A helical minibinder against an ArsR/SmtB family transcription factor

A tryptophan on a short strand is the landmark of this site on an ArsR/SmtB family transcription factor from an unclassified Halogeometricum. A lysine and two arginines lie nearby, along with helices bearing small, mostly polar side chains. All structures and binding outcomes here are predictions from computer models, not measurements.

The target sequence, possibly one domain of the protein, is: MVQGAKFDGEAVEESGDCCGTADVGSTGVNDRTVERDVETLKALGSDTRYRVVRLLVAAEEELCVCEITPRFEVSDSAVSHALSDLAEAGLISRRKQGTWRYYRPTERATKLVDALDATRGEER

The starting binder, 70 residues long, is: QHYYFEEYDDLMVFLQSNAHYVIRLKHGGDKAAWDNLMAQLRGFKADFEAEGKDDDAEDAQDMLDYLEAN

Backbone model:
Amino acid sequence: MVQGAKFDGEAVEESGDCCGTADVGSTGVNDRTVERDVETLKALGSDTRYRVVRLLVAAEEELCVCEITPRFEVSDSAVSHALSDLAEAGLISRRKQGTWRYYRPTERATKLVDALDATRGEER
Amino acid sequence: QHYYFEEYDDLMVFLQSNAHYVIRLKHGGDKAAWDNLMAQLRGFKADFEAEGKDDDAEDAQDMLDYLEAN
Repeated sequence: MVQGAKFDGEAVEESGDCCGTADVGSTGVNDRTVERDVETLKALGSDTRYRVVRLLVAAEEELCVCEITPRFEVSDSAVSHALSDLAEAGLISRRKQGTWRYYRPTERATKLVDALDATRGEER
Repeated sequence: QHYYFEEYDDLMVFLQSNAHYVIRLKHGGDKAAWDNLMAQLRGFKADFEAEGKDDDAEDAQDMLDYLEAN
């Protein structure tokens, strides 16, 4: 369902004490996109999950799970859950070769990390 | 030590991160722990077969083959 260019809520009583009359059209996102983006950002909003993404972005090659787990002091199960959550959020991808699982960041994850690095220090 | 894995991916991450330790269990470390881990892996494989998830069952069998060969 594509949302129109205008605010489409239920009739809203306009207050006579609002000085703003901005005409904000469509924000360009629907509820499904908002939900998906929120889940992606939530996936990055964890110390362990974010550090996994940074590790994979910094690596020159895909990493097998045996190269990832020693970098973290949490349990192997906690790392497994982090990897699964990141994959579901589209931030990493998994590939199998033989019995071994290899992980790499997606292009989306790389660009998000690049954006954080590019804007670091602009908060003042 | 007793390990219990409610989810297949957790078991696989453990096995892949600790493969040499798990193999040592078979070769005289702790046979009961080895049997327990293999039983869980076989249990997940059987569940996948019952659900018609042939790729997942093959993934589990590949790990069984690897650990049993070493």

The binder meets the site with its first and third helices. Each candidate carries mutations made to the best design so far, called the template, and is compared with it.

The first candidate changes Glu7 to Gln and Asp9 to Asn. Glu7 grazes the target's His81, while Asp9 forms salt bridges with the target's Arg94 and Arg101 and a backbone hydrogen bond to its Ser80. The pair is predicted to diminish binding, and no reliable pose emerges. Asparagine keeps the shape of aspartate without its charge, so weaker attraction to the arginines is a plausible cause.

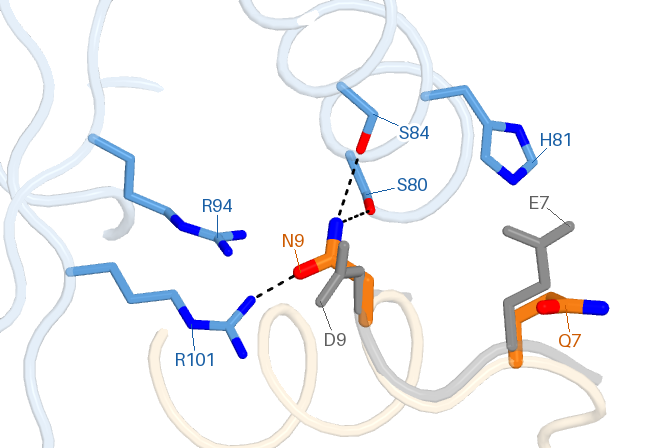
Asp9 to Asn and Glu7 to Gln near the target's Ser80, His81, Arg94 and Arg101, with old side chains gray, new ones orange and target residues blue. Dashes in these pictures mark polar contacts in a single prediction; the text goes by what most predictions agree on, which may be fewer bonds.

Next, Gln16 to Ile accompanies Asp59 to Arg. Gln16 lies against the target's Val65, Trp100 and Arg101 and hydrogen bonds to the backbone of Thr99 and Arg101. Asp59 pairs with the target's Lys96 and Arg101. The complex is predicted to be strongly destabilized, and its geometry is uncertain. Isoleucine's side chain cannot make hydrogen bonds, and arginine would bring positive charge to a positive patch; either could be responsible.

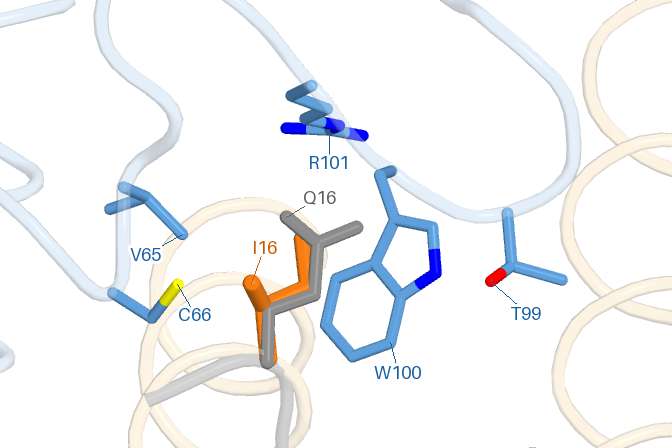
Gln16 to Ile, overlaid on the template's pose, with the target's Val65, Thr99, Trp100 and Arg101.

Gln16 to Ile is then combined with Ser17 to Glu, replacing a serine that touches and hydrogen bonds to the target's Thr69. Predicted binding is greatly diminished, with no dependable pose. The shared mutation casts suspicion on isoleucine, although glutamate may also be too long for the serine's place.

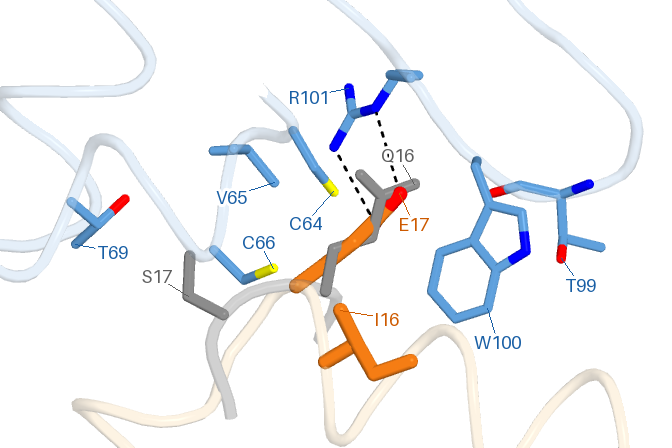
Gln16 to Ile and Ser17 to Glu beside the target's Val65, Thr69, Trp100 and Arg101.

Another candidate takes Phe14 to Gly and Asp62 to His. Phe14 only brushes the target's Asp76, and Asp62 forms a salt bridge with its Lys96. These mutations are predicted to destabilize the complex, leaving the binder's placement unresolved. Histidine gives up the negative charge, while glycine may loosen the first helix.

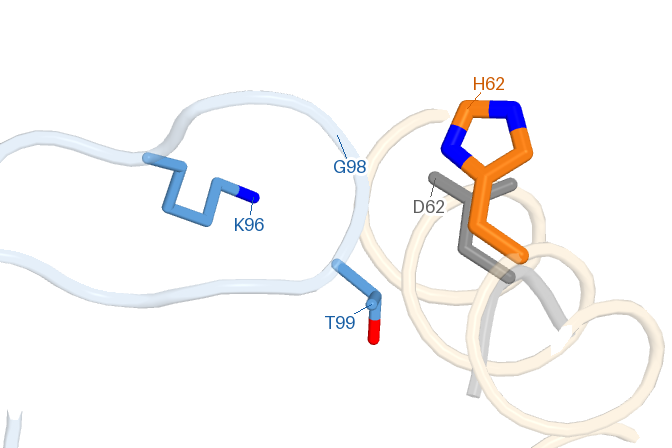
Asp62 to His near the target's Lys96, Gly98 and Thr99.

Asp9 to His, Asp62 to Glu and Tyr66 to Ile come together. The aspartates engage the target's arginines and Lys96 respectively, and Tyr66 rests on its Thr99 and Trp100. The prediction is for sharply diminished binding, without a trustworthy pose. Losing the charge at position 9 or the broad ring beside the tryptophan could explain this, but neither is tested alone.

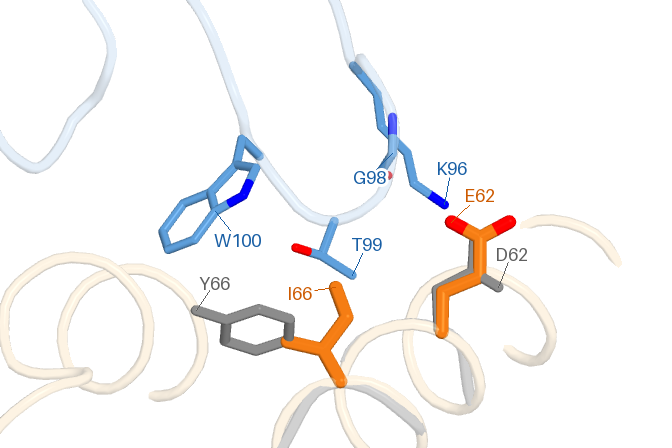
Tyr66 to Ile and Asp62 to Glu, overlaid on the template's pose, with the target's Lys96, Thr99 and Trp100.

Asp59 to Glu and Asp62 to Ser alter two partners of the target's Lys96, the former also paired with Arg101. This candidate is predicted to boost binding greatly and becomes the template. Glu59 keeps both salt bridges and now also lies against Arg101. Ser62 nestles by the target's Gly98 and hydrogen bonds with Thr99, and the binder's Asp56 gains a salt bridge to Lys96. The longer acid may reach the basic patch more comfortably while serine fits the loop, though their contributions cannot be separated.

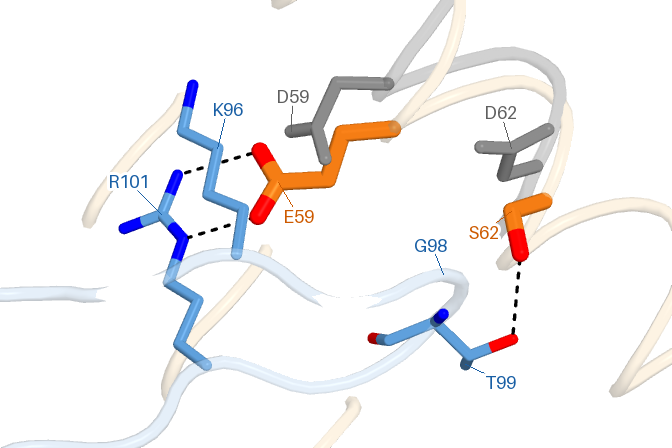
Asp59 to Glu and Asp62 to Ser with the target's Lys96, Gly98, Thr99 and Arg101.

On this template, Ala19 to Ile joins Asp56 to Glu. Ala19 skims the target's Trp100, and Asp56 pairs with Lys96. A marked destabilization of the complex is predicted, and no clear pose is found. Branched isoleucine may crowd the tryptophan, or the longer acid may align poorly with the lysine.

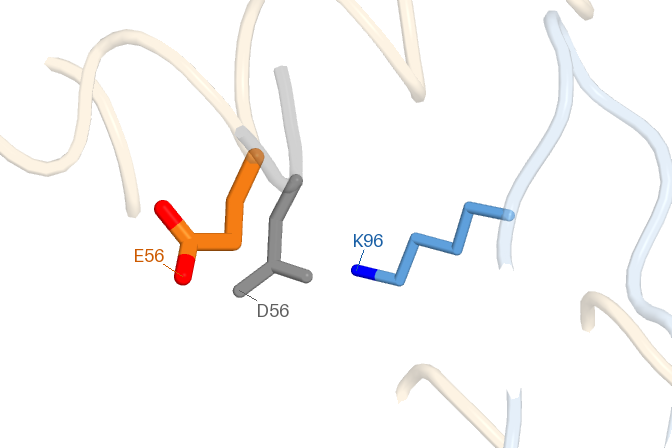
Asp56 to Glu beside the target's Lys96.

Met12 to Gln and Ser17 to Asp replace residues that contact the target's Arg101 and Thr69 respectively. Together they are predicted to diminish binding severely, and the binder's position is uncertain. Glutamine puts a polar group where methionine offers a nonpolar surface, and aspartate could be repelled by the target's nearby Asp76.

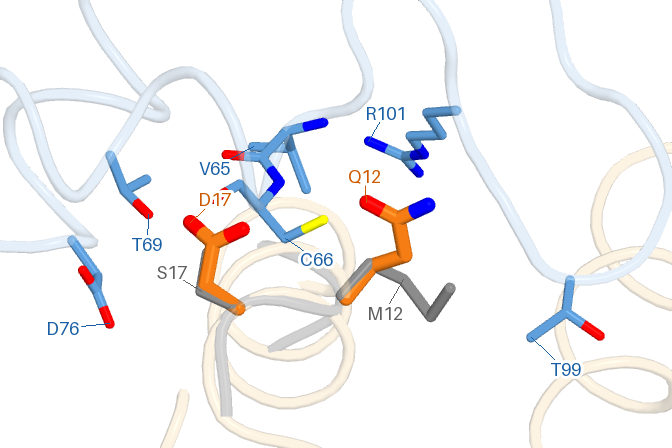
Ser17 to Asp and Met12 to Gln, overlaid on the template's pose, with the target's Thr69, Asp76 and Arg101.

The next candidate combines Ala19 to Pro, Asp55 to Glu and Ser62 to Asp. In the template, Ala19 skims the target's Trp100, Asp55 pairs with Lys96, and Ser62 contacts Gly98 and Thr99. The model predicts a destabilized complex. Pro19 settles against Trp100, but Glu55 has no lasting contact, and Asp62 stays by Gly98 with only a backbone hydrogen bond to Thr99. The lost polar contacts may outweigh the added packing.

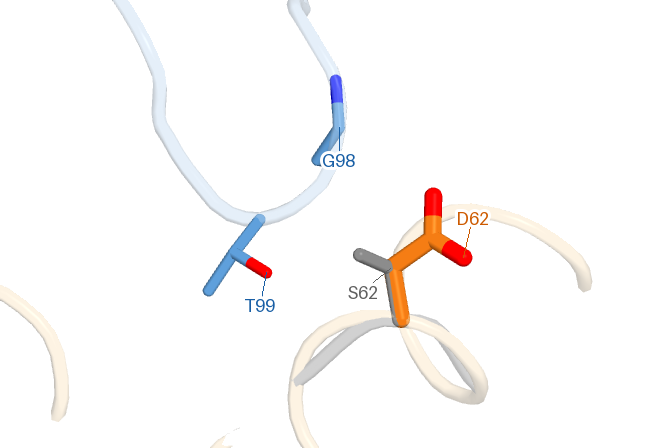
Ser62 to Asp at the target's Gly98 and Thr99.

Asp55 to Glu and Ser62 to Asp are also tried without the proline, again replacing partners of the target's Lys96 and its adjacent loop. Predicted binding is diminished here too, so proline is not needed for the loss. Asp62 now pairs with Lys96, but Glu55 hardly reaches it, and the binder's Asp56 and Glu59 lose their salt bridges to it. These acids appear to compete for the lysine.

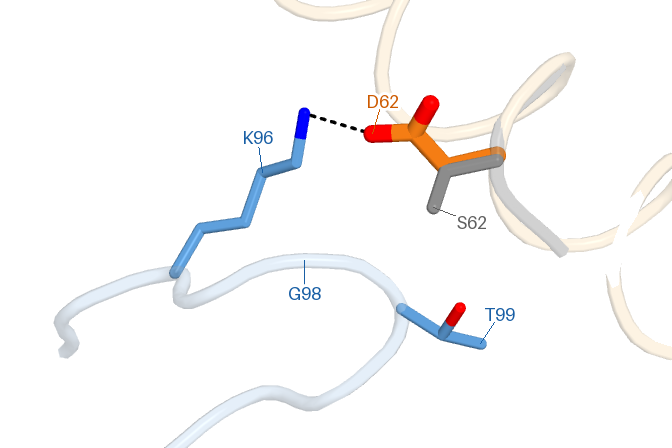
Ser62 to Asp with the target's Lys96, Gly98 and Thr99.

Ser62 to Asp is next paired with Met63 to Leu, both at positions touching the target's Thr99. The combination is predicted to stabilize the complex and is carried forward. Asp62 lies along Lys96 in a salt bridge, Leu63 keeps the contact with Thr99, and Ala19 closes on Trp100. However, Asp56 and Glu59 release Lys96, and the binder's Asp10 loses its hydrogen bond to the target's Ser77, so contacts do not fully explain the gain. Aspartate evidently can serve at position 62, perhaps helped by the less flexible leucine or by retaining Asp55.

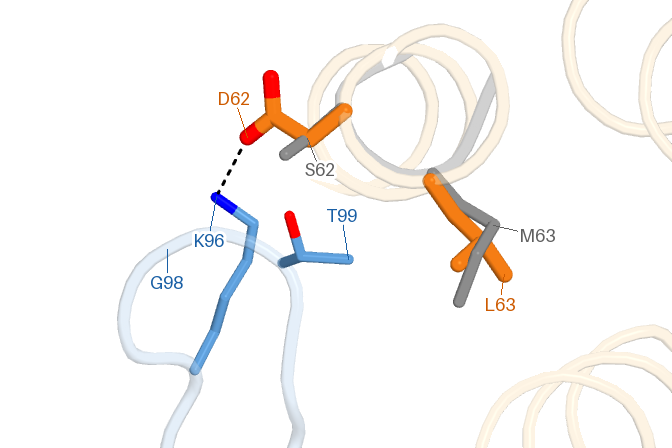
Ser62 to Asp and Met63 to Leu near the target's Lys96, Gly98 and Thr99.

Met12 to Glu and Ser17 to Tyr revisit the contacts with the target's Arg101 and Thr69. They are predicted to destabilize the complex heavily, and no convincing pose results. Although glutamate could in principle pair with arginine, position 12 may need nonpolar packing instead, and tyrosine may be too bulky beside Thr69.

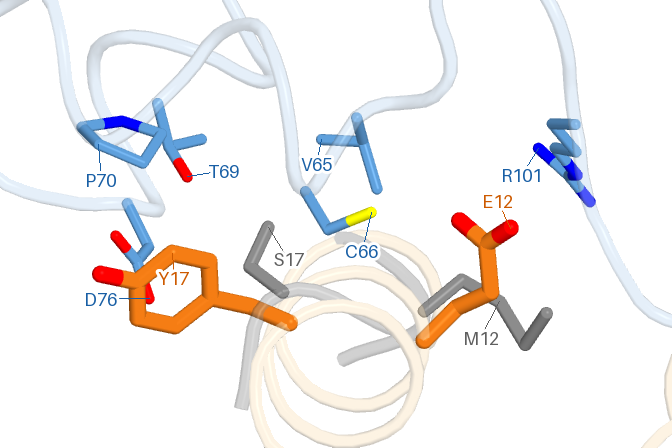
Ser17 to Tyr and Met12 to Glu with the target's Thr69, Asp76 and Arg101.

Val13 to Phe comes with Ser17 to Asn. Val13 sits among the target's Val65, Asp76 and Ser80, next to the serine's contact with Thr69. Binding is predicted to be much diminished, and the pose is unreliable. Both side chains grow where the helix lies close to the target, which suggests crowding.

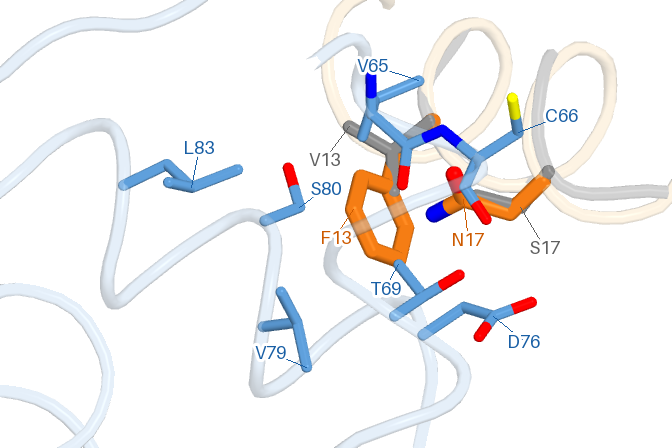
Val13 to Phe and Ser17 to Asn, overlaid on the template's pose, with the target's Val65, Thr69, Asp76 and Ser80.

Ser17 to Asn then appears with Ala19 to Trp, changing residues that rest on the target's Thr69 and Trp100. A large destabilization is predicted, again without a settled pose. The added ring may not fit. Every replacement of Ser17 so far is larger and fares badly, suggesting a tight space, though each comes with another mutation.

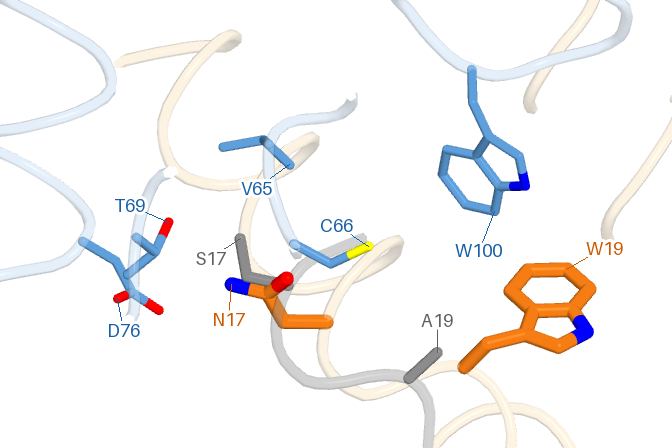
Ser17 to Asn and Ala19 to Trp near the target's Val65, Thr69 and Trp100.

Tyr8 to Phe is combined with Asp10 to Tyr. Tyr8 grazes the target's Arg101, while Asp10 touches its Ser77 and hydrogen bonds to Ser80 and His81. The candidate is predicted to diminish binding substantially. Phe8 remains marginal, and Tyr10 covers Ser77, Ser80 and His81 but hydrogen bonds only to the histidine. A compact carboxylate probably suits this polar surface better than a ring.

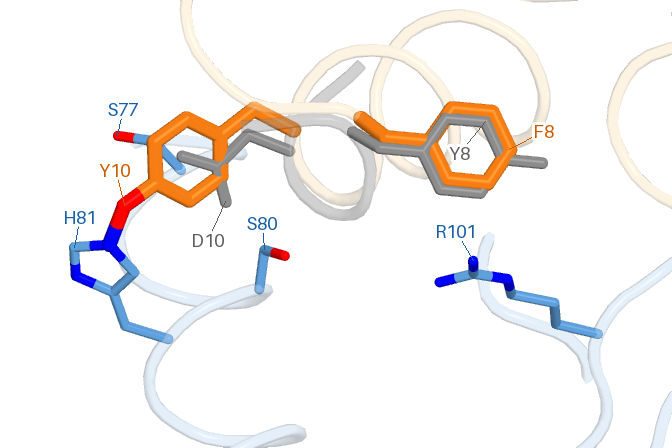
Asp10 to Tyr and Tyr8 to Phe with the target's Ser77, Ser80, His81 and Arg101.

Tyr8 to Phe also appears with Met12 to Ile and Ala32 to Glu. Tyr8 brushes the target's Arg101, Met12 lies against it, and Ala32, on the second helix, makes no steady target contact. This set is predicted to boost binding and becomes the template. Phe8 and Ile12 keep their predecessors' contacts and Glu32 adds none, so the interface offers no clear explanation. Isoleucine does preserve the nonpolar character that glutamine and glutamate remove. The presence of Phe8 here also points to Tyr10 as the previous candidate's likely problem.

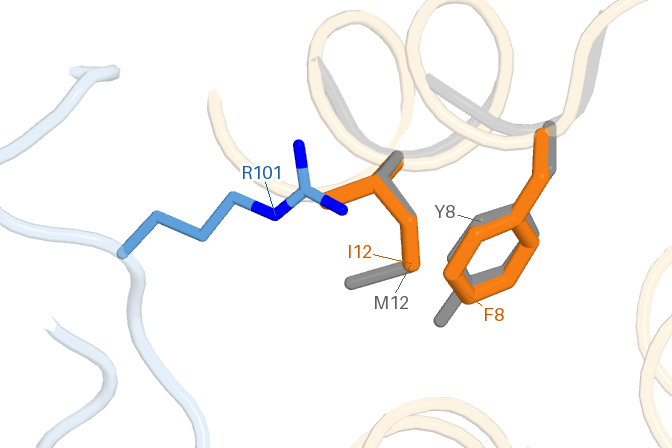
Met12 to Ile and Tyr8 to Phe beside the target's Arg101.

This candidate is the best overall, with a confidently modeled interface and predicted binding far above that of the start. It carries Phe8, Ile12, Glu32, Glu59 and Leu63, with position 62 back to aspartate.

Its sequence is: QHYYFEEFDDLIVFLQSNAHYVIRLKHGGDKEAWDNLMAQLRGFKADFEAEGKDDDAEEAQDLLDYLEAN

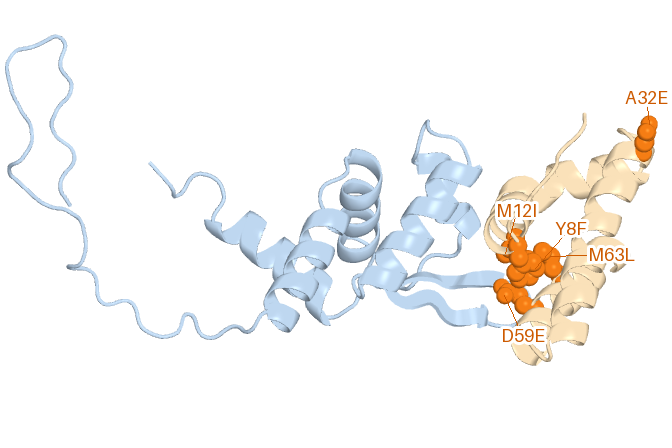
The final complex, with the target pale blue, the binder pale orange and side chains that differ from the start as orange spheres.

The predictions favor a binder that meets the target's basic patch with well-placed acids: Asp9 for Arg94 and Arg101, Glu59 for Arg101, and Asp62 for Lys96, although serine at 62 can engage the loop instead. On the first helix, they favor Asp10 against the target's Ser80 and His81, a nonpolar residue at 12, compact Val13 and Ser17 near Val65 and Thr69, and Gln16 to bond with the target's backbone. The binder's Asn18 hydrogen bonds to Asp76, and Leu63 and Tyr66 cover Thr99, with the tyrosine also resting on Trp100.

Because the mutations come in groups, the warnings are inferences. The predictions weigh against removing the charge at 9, reversing it at 59, lengthening the acids at 55 or 56, placing polar residues at 12, losing the amide at 16, and adding bulk at 10, 13, 17 or 19.